Mutations in a minibinder against UPF0102 protein F8O02_04665

The target is UPF0102 protein F8O02_04665 from Actinomycetes.

Target sequence: MTTTDTTTSQPPAAASPPPDPTTSRAGGPRVALGPRGEEHAAHWLRDIGYEILDRNWRSGREGEIDIIARDGDCLVFVEVKTRAGTRHGTPFEAIDDRKRRRLRRLIGRWLQQRETAWPGPVRLDAIGVRLLTDGLVIEHRRGV

Starting minibinder sequence: MKIEDLKNKPATPEEFQKYLKKLAAQKNVKDIDISNETGVVNVFVERKVGGGSITIVYFLYLDKKGIIRLWKLR

The predicted pose of the binder on its target:
Amino acid sequence: MTTTDTTTSQPPAAASPPPDPTTSRAGGPRVALGPRGEEHAAHWLRDIGYEILDRNWRSGREGEIDIIARDGDCLVFVEVKTRAGTRHGTPFEAIDDRKRRRLRRLIGRWLQQRETAWPGPVRLDAIGVRLLTDGLVIEHRRGV
Amino acid sequence: MKIEDLKNKPATPEEFQKYLKKLAAQKNVKDIDISNETGVVNVFVERKVGGGSITIVYFLYLDKKGIIRLWKLR
Repeated sequence: MTTTDTTTSQPPAAASPPPDPTTSRAGGPRVALGPRGEEHAAHWLRDIGYEILDRNWRSGREGEIDIIARDGDCLVFVEVKTRAGTRHGTPFEAIDDRKRRRLRRLIGRWLQQRETAWPGPVRLDAIGVRLLTDGLVIEHRRGV
Repeated sequence: MKIEDLKNKPATPEEFQKYLKKLAAQKNVKDIDISNETGVVNVFVERKVGGGSITIVYFLYLDKKGIIRLWKLR
């Protein structure tokens, strides 16, 4: 917790949605919450200076890593959780222990598959995206 | 033995196992989790920080060239 950096809002996206992803142009209400939230999270990360390296990376039966990015020389694996709702209630849902263990196994697999061992530090981040009728809220916790 | 000293250290599979046993015996090591599919090892180390404690996770594996690769997460 003391190493977690929390950002509870998204300055550039608070007034307008990101540029149209292909699926949202075809019909906004029919796009599942997960892909809509992940798109917003990716835009947020780019806006604060992260470089997106990959999205929805899968290996084996463990599931997937939502976003893989660079924060300078730090490799960052990002879990995105999307909610629809109001401003009330819990602002962020922490990653439970089972999911965290799966993510760590996936991170290890990613690191092992590089032709050259990644030379820098590694971090796990979490992003909560709350989709509102008139906007969105992003909470970004670094080093979870 | 400091776990960070293993980074980029050459080792045979037998030596790597000996290092893991030494880590498992350390009081500050809470757990060691090994993936049978990949051989990647997670070592959970407790560190005291400002009146409390945190758990630091290290990823380790022995690569095909016989070099221990290691990263600290968090």

Nothing here rests on measurement; every structure and every effect on binding is predicted.

The first step is L73Q, in the binder's C-terminal loop, where the leucine lies against target strand residues V122, R123 and L124. The variant is predicted to bind more loosely than the starting design, which remains the template, the best design so far. The glutamine variant cannot be placed reliably on the target, but a polar amide is plausibly a poor substitute for leucine's hydrophobic packing.

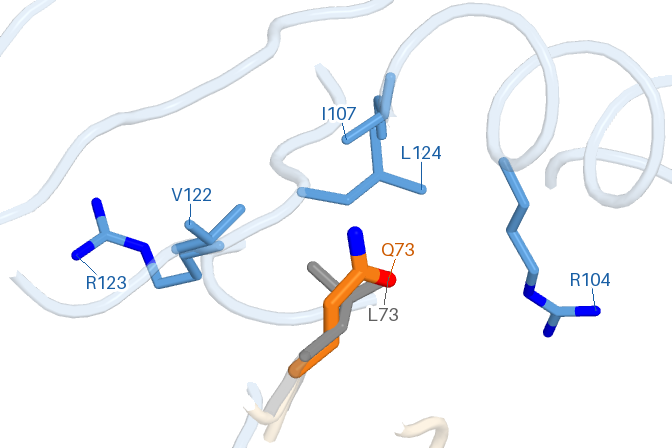
L73Q laid onto the template's pose, with the old side chain gray, the new one orange and target residues, including V122, R123 and L124, blue. Throughout, dashed lines are the polar contacts of just the one model drawn; the text follows the consensus of the predictions, so the two can differ.

Next comes V45N/F59Y. V45, on the binder's second strand, has no lasting target contact, while F59, on the third, rests on target helix residues R104 and I107. The pair is probably looser than the template, by prediction. No dependable pose emerges, and this step cannot separate the two mutations.

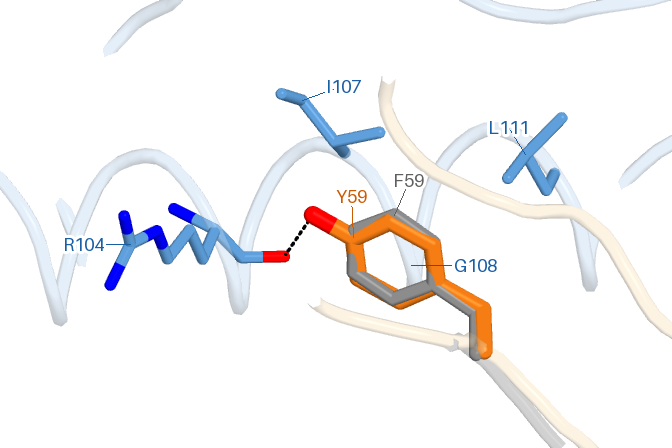
F59Y with target R104, I107, G108 and L111.

R69K/L73Q changes the leucine on target V122 to L124 again, along with a fourth-strand arginine that leans on target A117. Introduced together, they are predicted to impair binding, and the pose is again uncertain. L73Q behaves this way alone, so we learn little about the lysine.

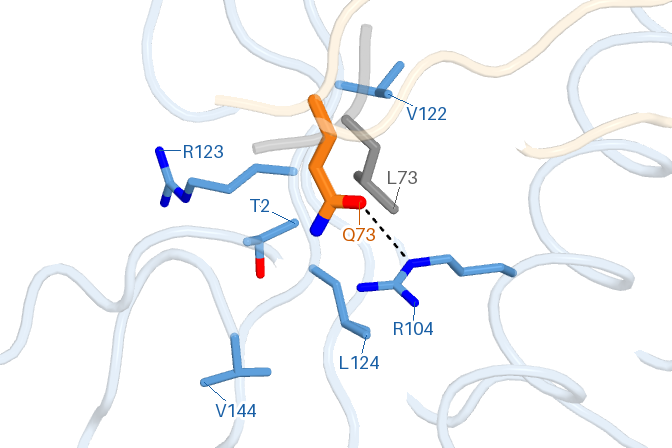
L73Q with target R104, V122, R123 and L124.

F44D replaces a second-strand phenylalanine that lies against target R104. This variant is predicted to bind far more tightly and becomes the template. The aspartate only grazes R104. A negative charge may suit the arginine-rich helix, but no salt bridge appears, and the contacts do not explain so large a gain.

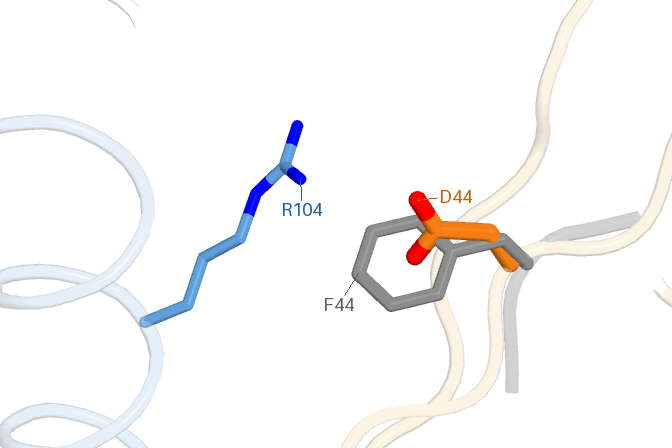
F44D with target R104.

In S35W/F59E, the first-strand serine only brushes target R105, while F59 now sits on target R104, I107 and L111. The prediction is far looser than the template, with no trustworthy pose. A carboxylate against I107 and L111 could be costly, as could the bulk of tryptophan; either may be responsible.

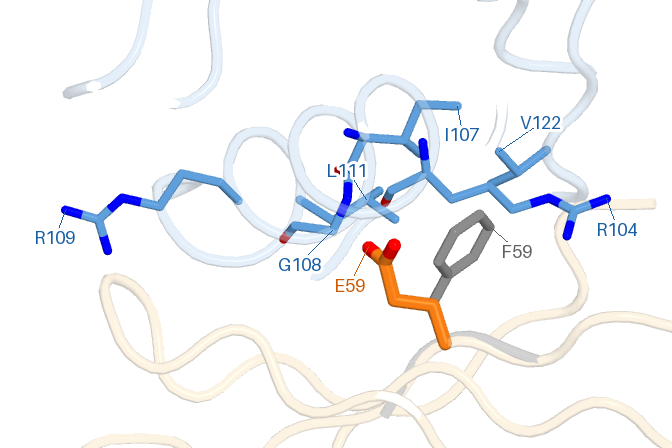
F59E laid onto the template's pose, near target R104, I107 and L111.

S35D changes that same serine at the edge of target R105. In this binder it is predicted to improve binding, and it is carried forward. D35 forms a salt bridge with target R109, and the binder's E37 gains one too. The likely benefit is two acids converging on one arginine.

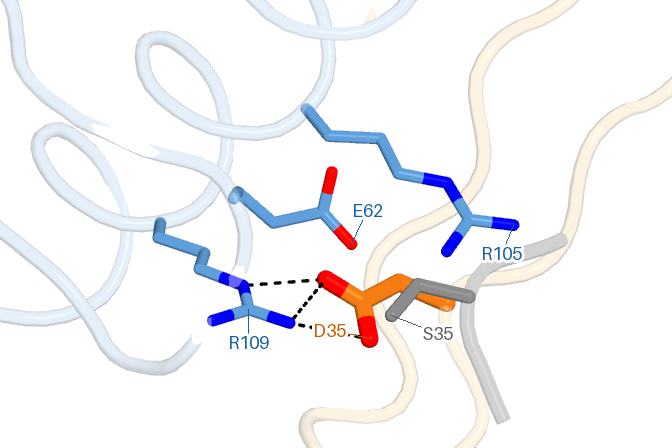
S35D with target E62, R105 and R109.

D33N/F59Y alters a first-strand aspartate paired with target R105 and the ring on target R104, I107 and L111. The variant is expected to bind more loosely. N33 keeps no steady contact, while Y59 adds target G108 and a hydrogen bond to the R104 backbone. Binder Y61 gains a hydrogen bond to target Q112, but binder D31, T38 and W71 lose interactions with target R101, Q112 and A117, respectively. The lost salt bridges may matter, though the tyrosine could share the blame.

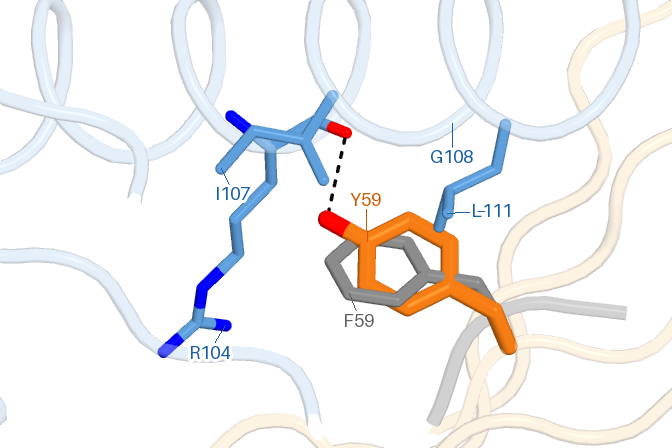
F59Y with target R104, I107, G108 and L111.

L73A shortens the loop leucine, which in this template covers target V122 and R123. It is computed to be far looser than the template. Alanine reaches only V122, and binder R74 comes off R123. Contacts gained elsewhere, including a backbone hydrogen bond between binder K72 and target V122, apparently cannot replace the leucine's packing.

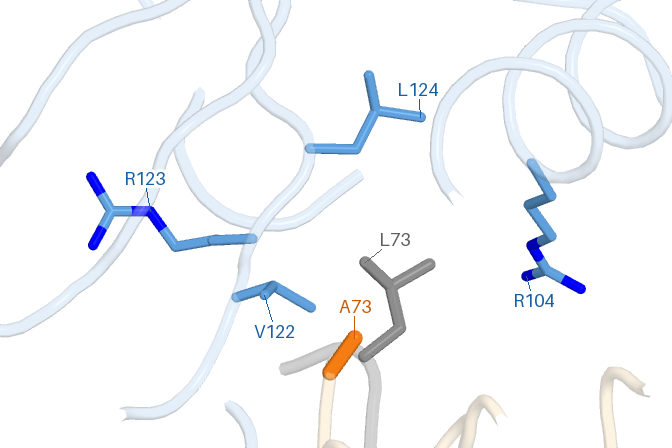
L73A with target R104, V122, R123 and L124.

R74Q changes the binder's C-terminal residue, which touches target P121 and R123 and shares a backbone hydrogen bond with V122. The mutation is predicted to improve binding and joins the template. Glutamine keeps the same contacts, so they do not explain the gain. My inference is that removing a positive charge beside target R123 eases repulsion.

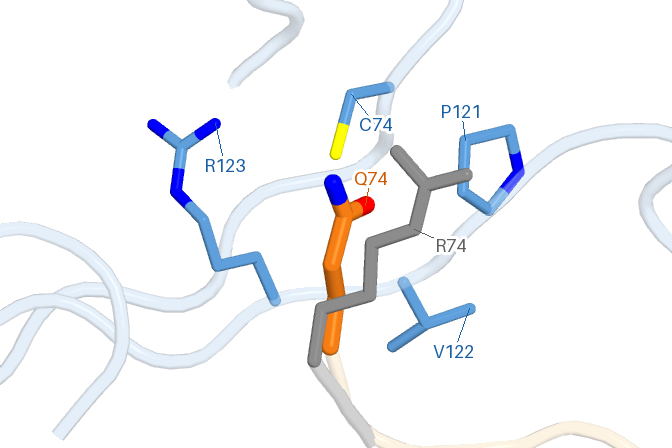
R74Q with target C74, P121, V122 and R123.

D35P replaces the first-strand aspartate that bridges to target R109. The variant is predicted to bind far more loosely. Proline makes no persistent contact, and binder E37 loses its bridge to R109 as well. This suggests the two acids work together, although proline may also distort the strand.

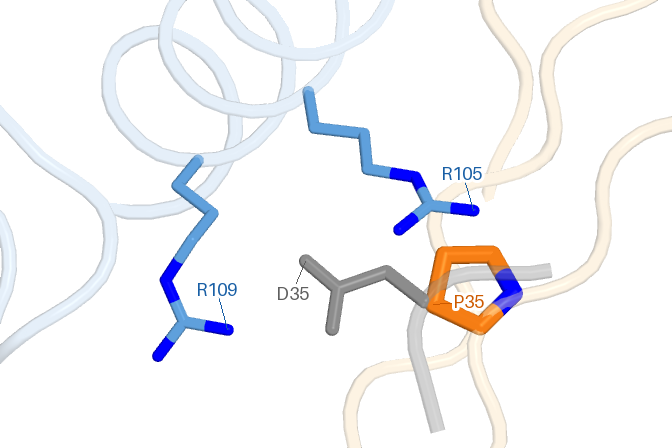
D35P with target R105 and R109.

V40K falls on the second strand, where valine nestles against target G108 and Q112. The modelled binding is far looser than the template's, and the binder finds no reliable placement. Glycine lets a partner come close to the helix, which probably leaves little room for a long, charged lysine, particularly with target arginines nearby.

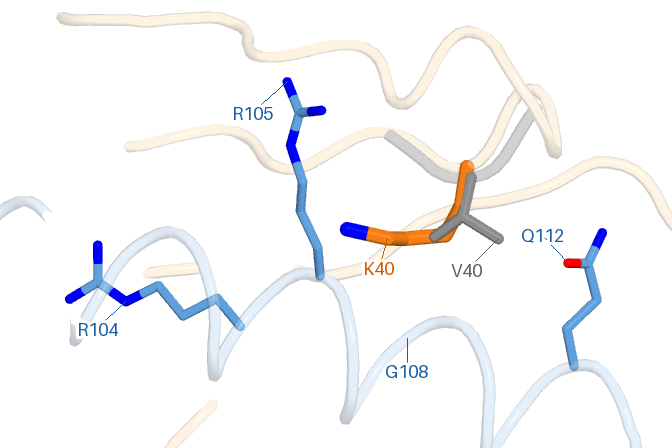
V40K with target R104, R105, G108 and Q112.

F59Y now comes alone, at the ring contacting target R104, I107 and L111. Introduced into the template, it is predicted to impair binding. Tyrosine keeps those contacts, adds G108 and hydrogen-bonds to the R104 backbone, while binder T38 again loses its backbone hydrogen bond to target Q112. Burying the hydroxyl may cost more than its new bond returns.

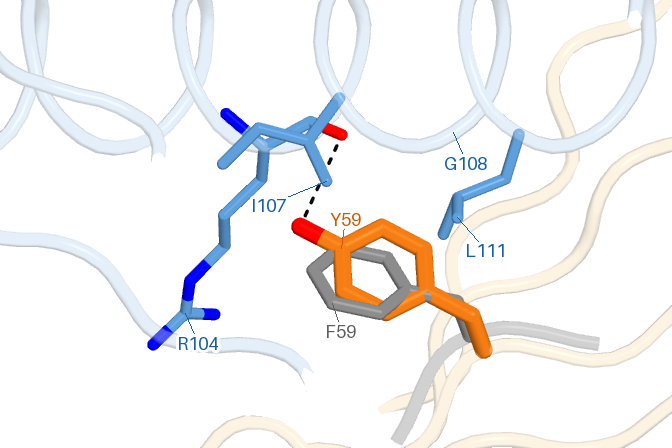
F59Y with target R104, I107, G108 and L111.

R69L swaps the fourth-strand arginine, by now only skimming target A117. The variant is predicted to bind much like the template and is not kept. Leucine settles onto A117, but binder W71 loses its packing on target A117 and W118, and T38 its bond to target Q112. Gains and losses may simply cancel.

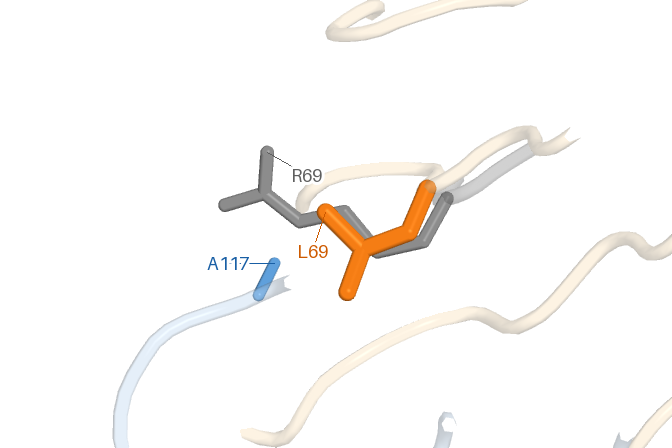
R69L with target A117.

E37S changes the binder's loop glutamate that pairs with target R109. By prediction, it is probably looser than the template. Serine still hydrogen-bonds to R109, but a neutral hydroxyl presumably holds the arginine less well than a carboxylate does.

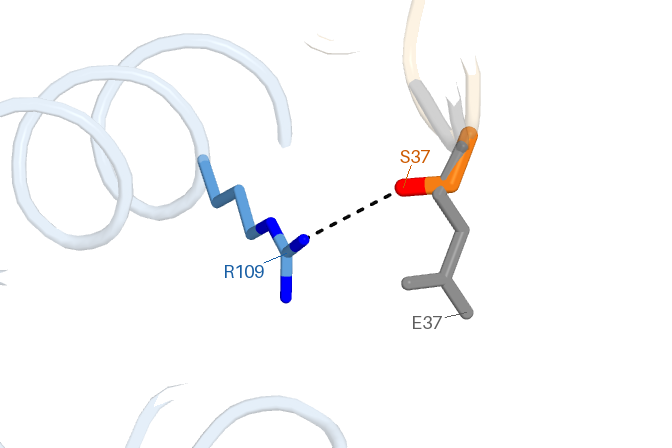
E37S with target R109.

E37D/Y61R takes the same partner of R109 together with a third-strand tyrosine lying on target Q112. In this binder the pair is predicted to impair binding severely. D37 keeps the salt bridge but sits close to the like charge of target E62. R61 still touches Q112, though binder T38 loses its hydrogen bond there. Repulsion from E62, or trading a ring for a cation facing a basic surface, could each contribute.

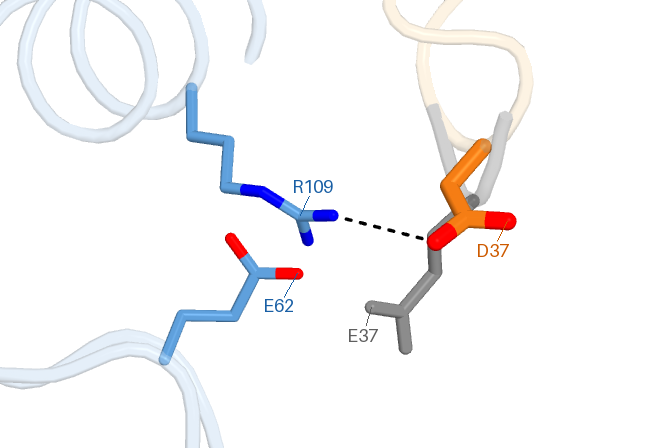
E37D with target E62 and R109.

L73Y puts an aromatic ring in place of the leucine on target V122 and R123. The variant is expected to bind more loosely. Tyrosine keeps V122 but trades R123 for target R104 and I107, while binder F59 loses R104. The larger side chain seems to intrude on the phenylalanine's place.

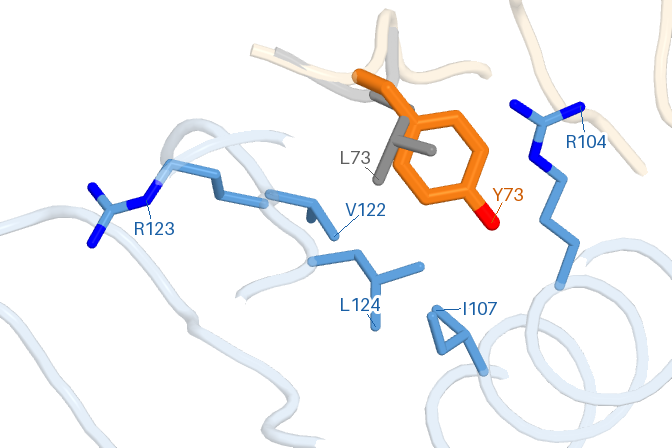
L73Y with target R104, I107, V122 and R123.

N36P/D44F changes a loop asparagine with no regular target contact and returns the aspartate grazing target R104 to phenylalanine. The prediction is tighter than the template, and both mutations are carried forward. F44 lies against R104 again, and P36 just brushes target R105. Binder D35 and E37 add packing on target R105 and R109, although D31 loses its bridge to target R101. Proline may stiffen the loop between the two acids, but neither mutation is isolated. Since F44D was strongly favored earlier, I would not assume the phenylalanine is what helps.

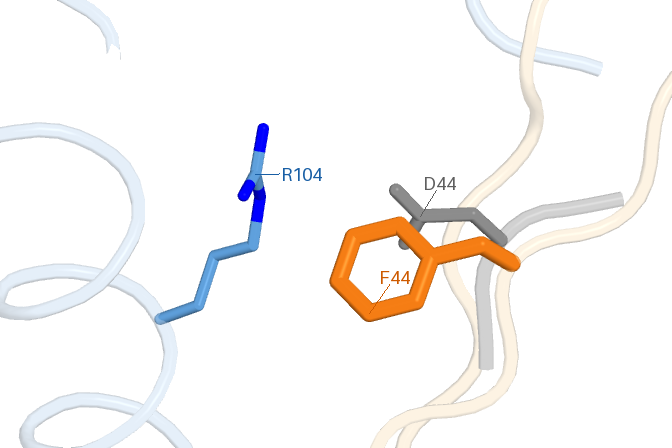
D44F with target R104.

I54R/F59R alters two third-strand residues, the isoleucine touching target M1 and the phenylalanine on target R104, I107 and L111. Together they are predicted to impair binding greatly, and no convincing pose remains. Replacing hydrophobic contacts with positive charges probably suits this basic site poorly, though each mutation's share is unknown.

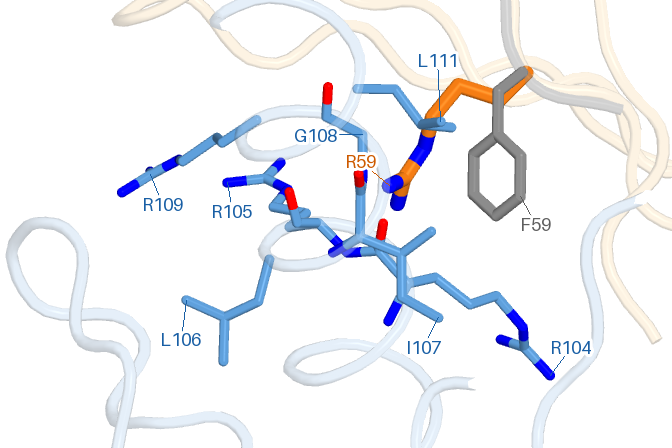
F59R laid onto the template's pose, near target R104, I107 and L111.

The best design overall is the template left by the N36P/D44F step. With position 44 back to phenylalanine, it differs from the start by S35D/N36P/R74Q. It is predicted to bind far more tightly than the start, with a confidently modelled interface.

Final sequence: MKIEDLKNKPATPEEFQKYLKKLAAQKNVKDIDIDPETGVVNVFVERKVGGGSITIVYFLYLDKKGIIRLWKLQ

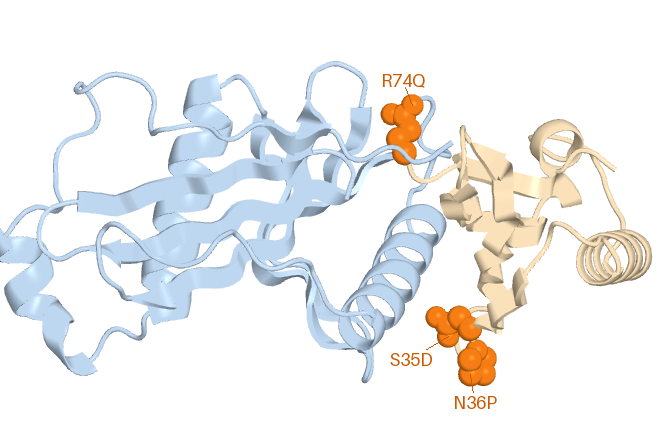
The final complex, with the target pale blue, the binder pale orange and the side chains that differ from the start as orange spheres.

The predictions favor a binder that meets the target's helical arginines with acids: D33 toward R101 and R105, and D35 and E37 toward R109. The evidence is cleanest at 35 and 37, where single mutations isolate the effect. Beside these, they favor hydrophobic side chains of well-matched size: a compact V40 over target G108, F59 against target I107 and L111, and L73 on target V122 and R123, where alanine, glutamine and tyrosine all fare worse. Binder W71 spans target L111, A117, W118 and V122 but is never varied, and Y61, on target Q112, is varied only in a pair. Neutral glutamine is preferred to arginine at binder position 74, position 69 tolerates leucine, and the best choice at 44 remains unsettled.

The predictions argue against lysine at binder position 40, a hydroxyl at 59 and, less certainly, either charge at 59 or a short acid at 37 near target E62. Proline is accommodated in the loop at 36 but is best avoided at 35, where it displaces an acid that engages target R109.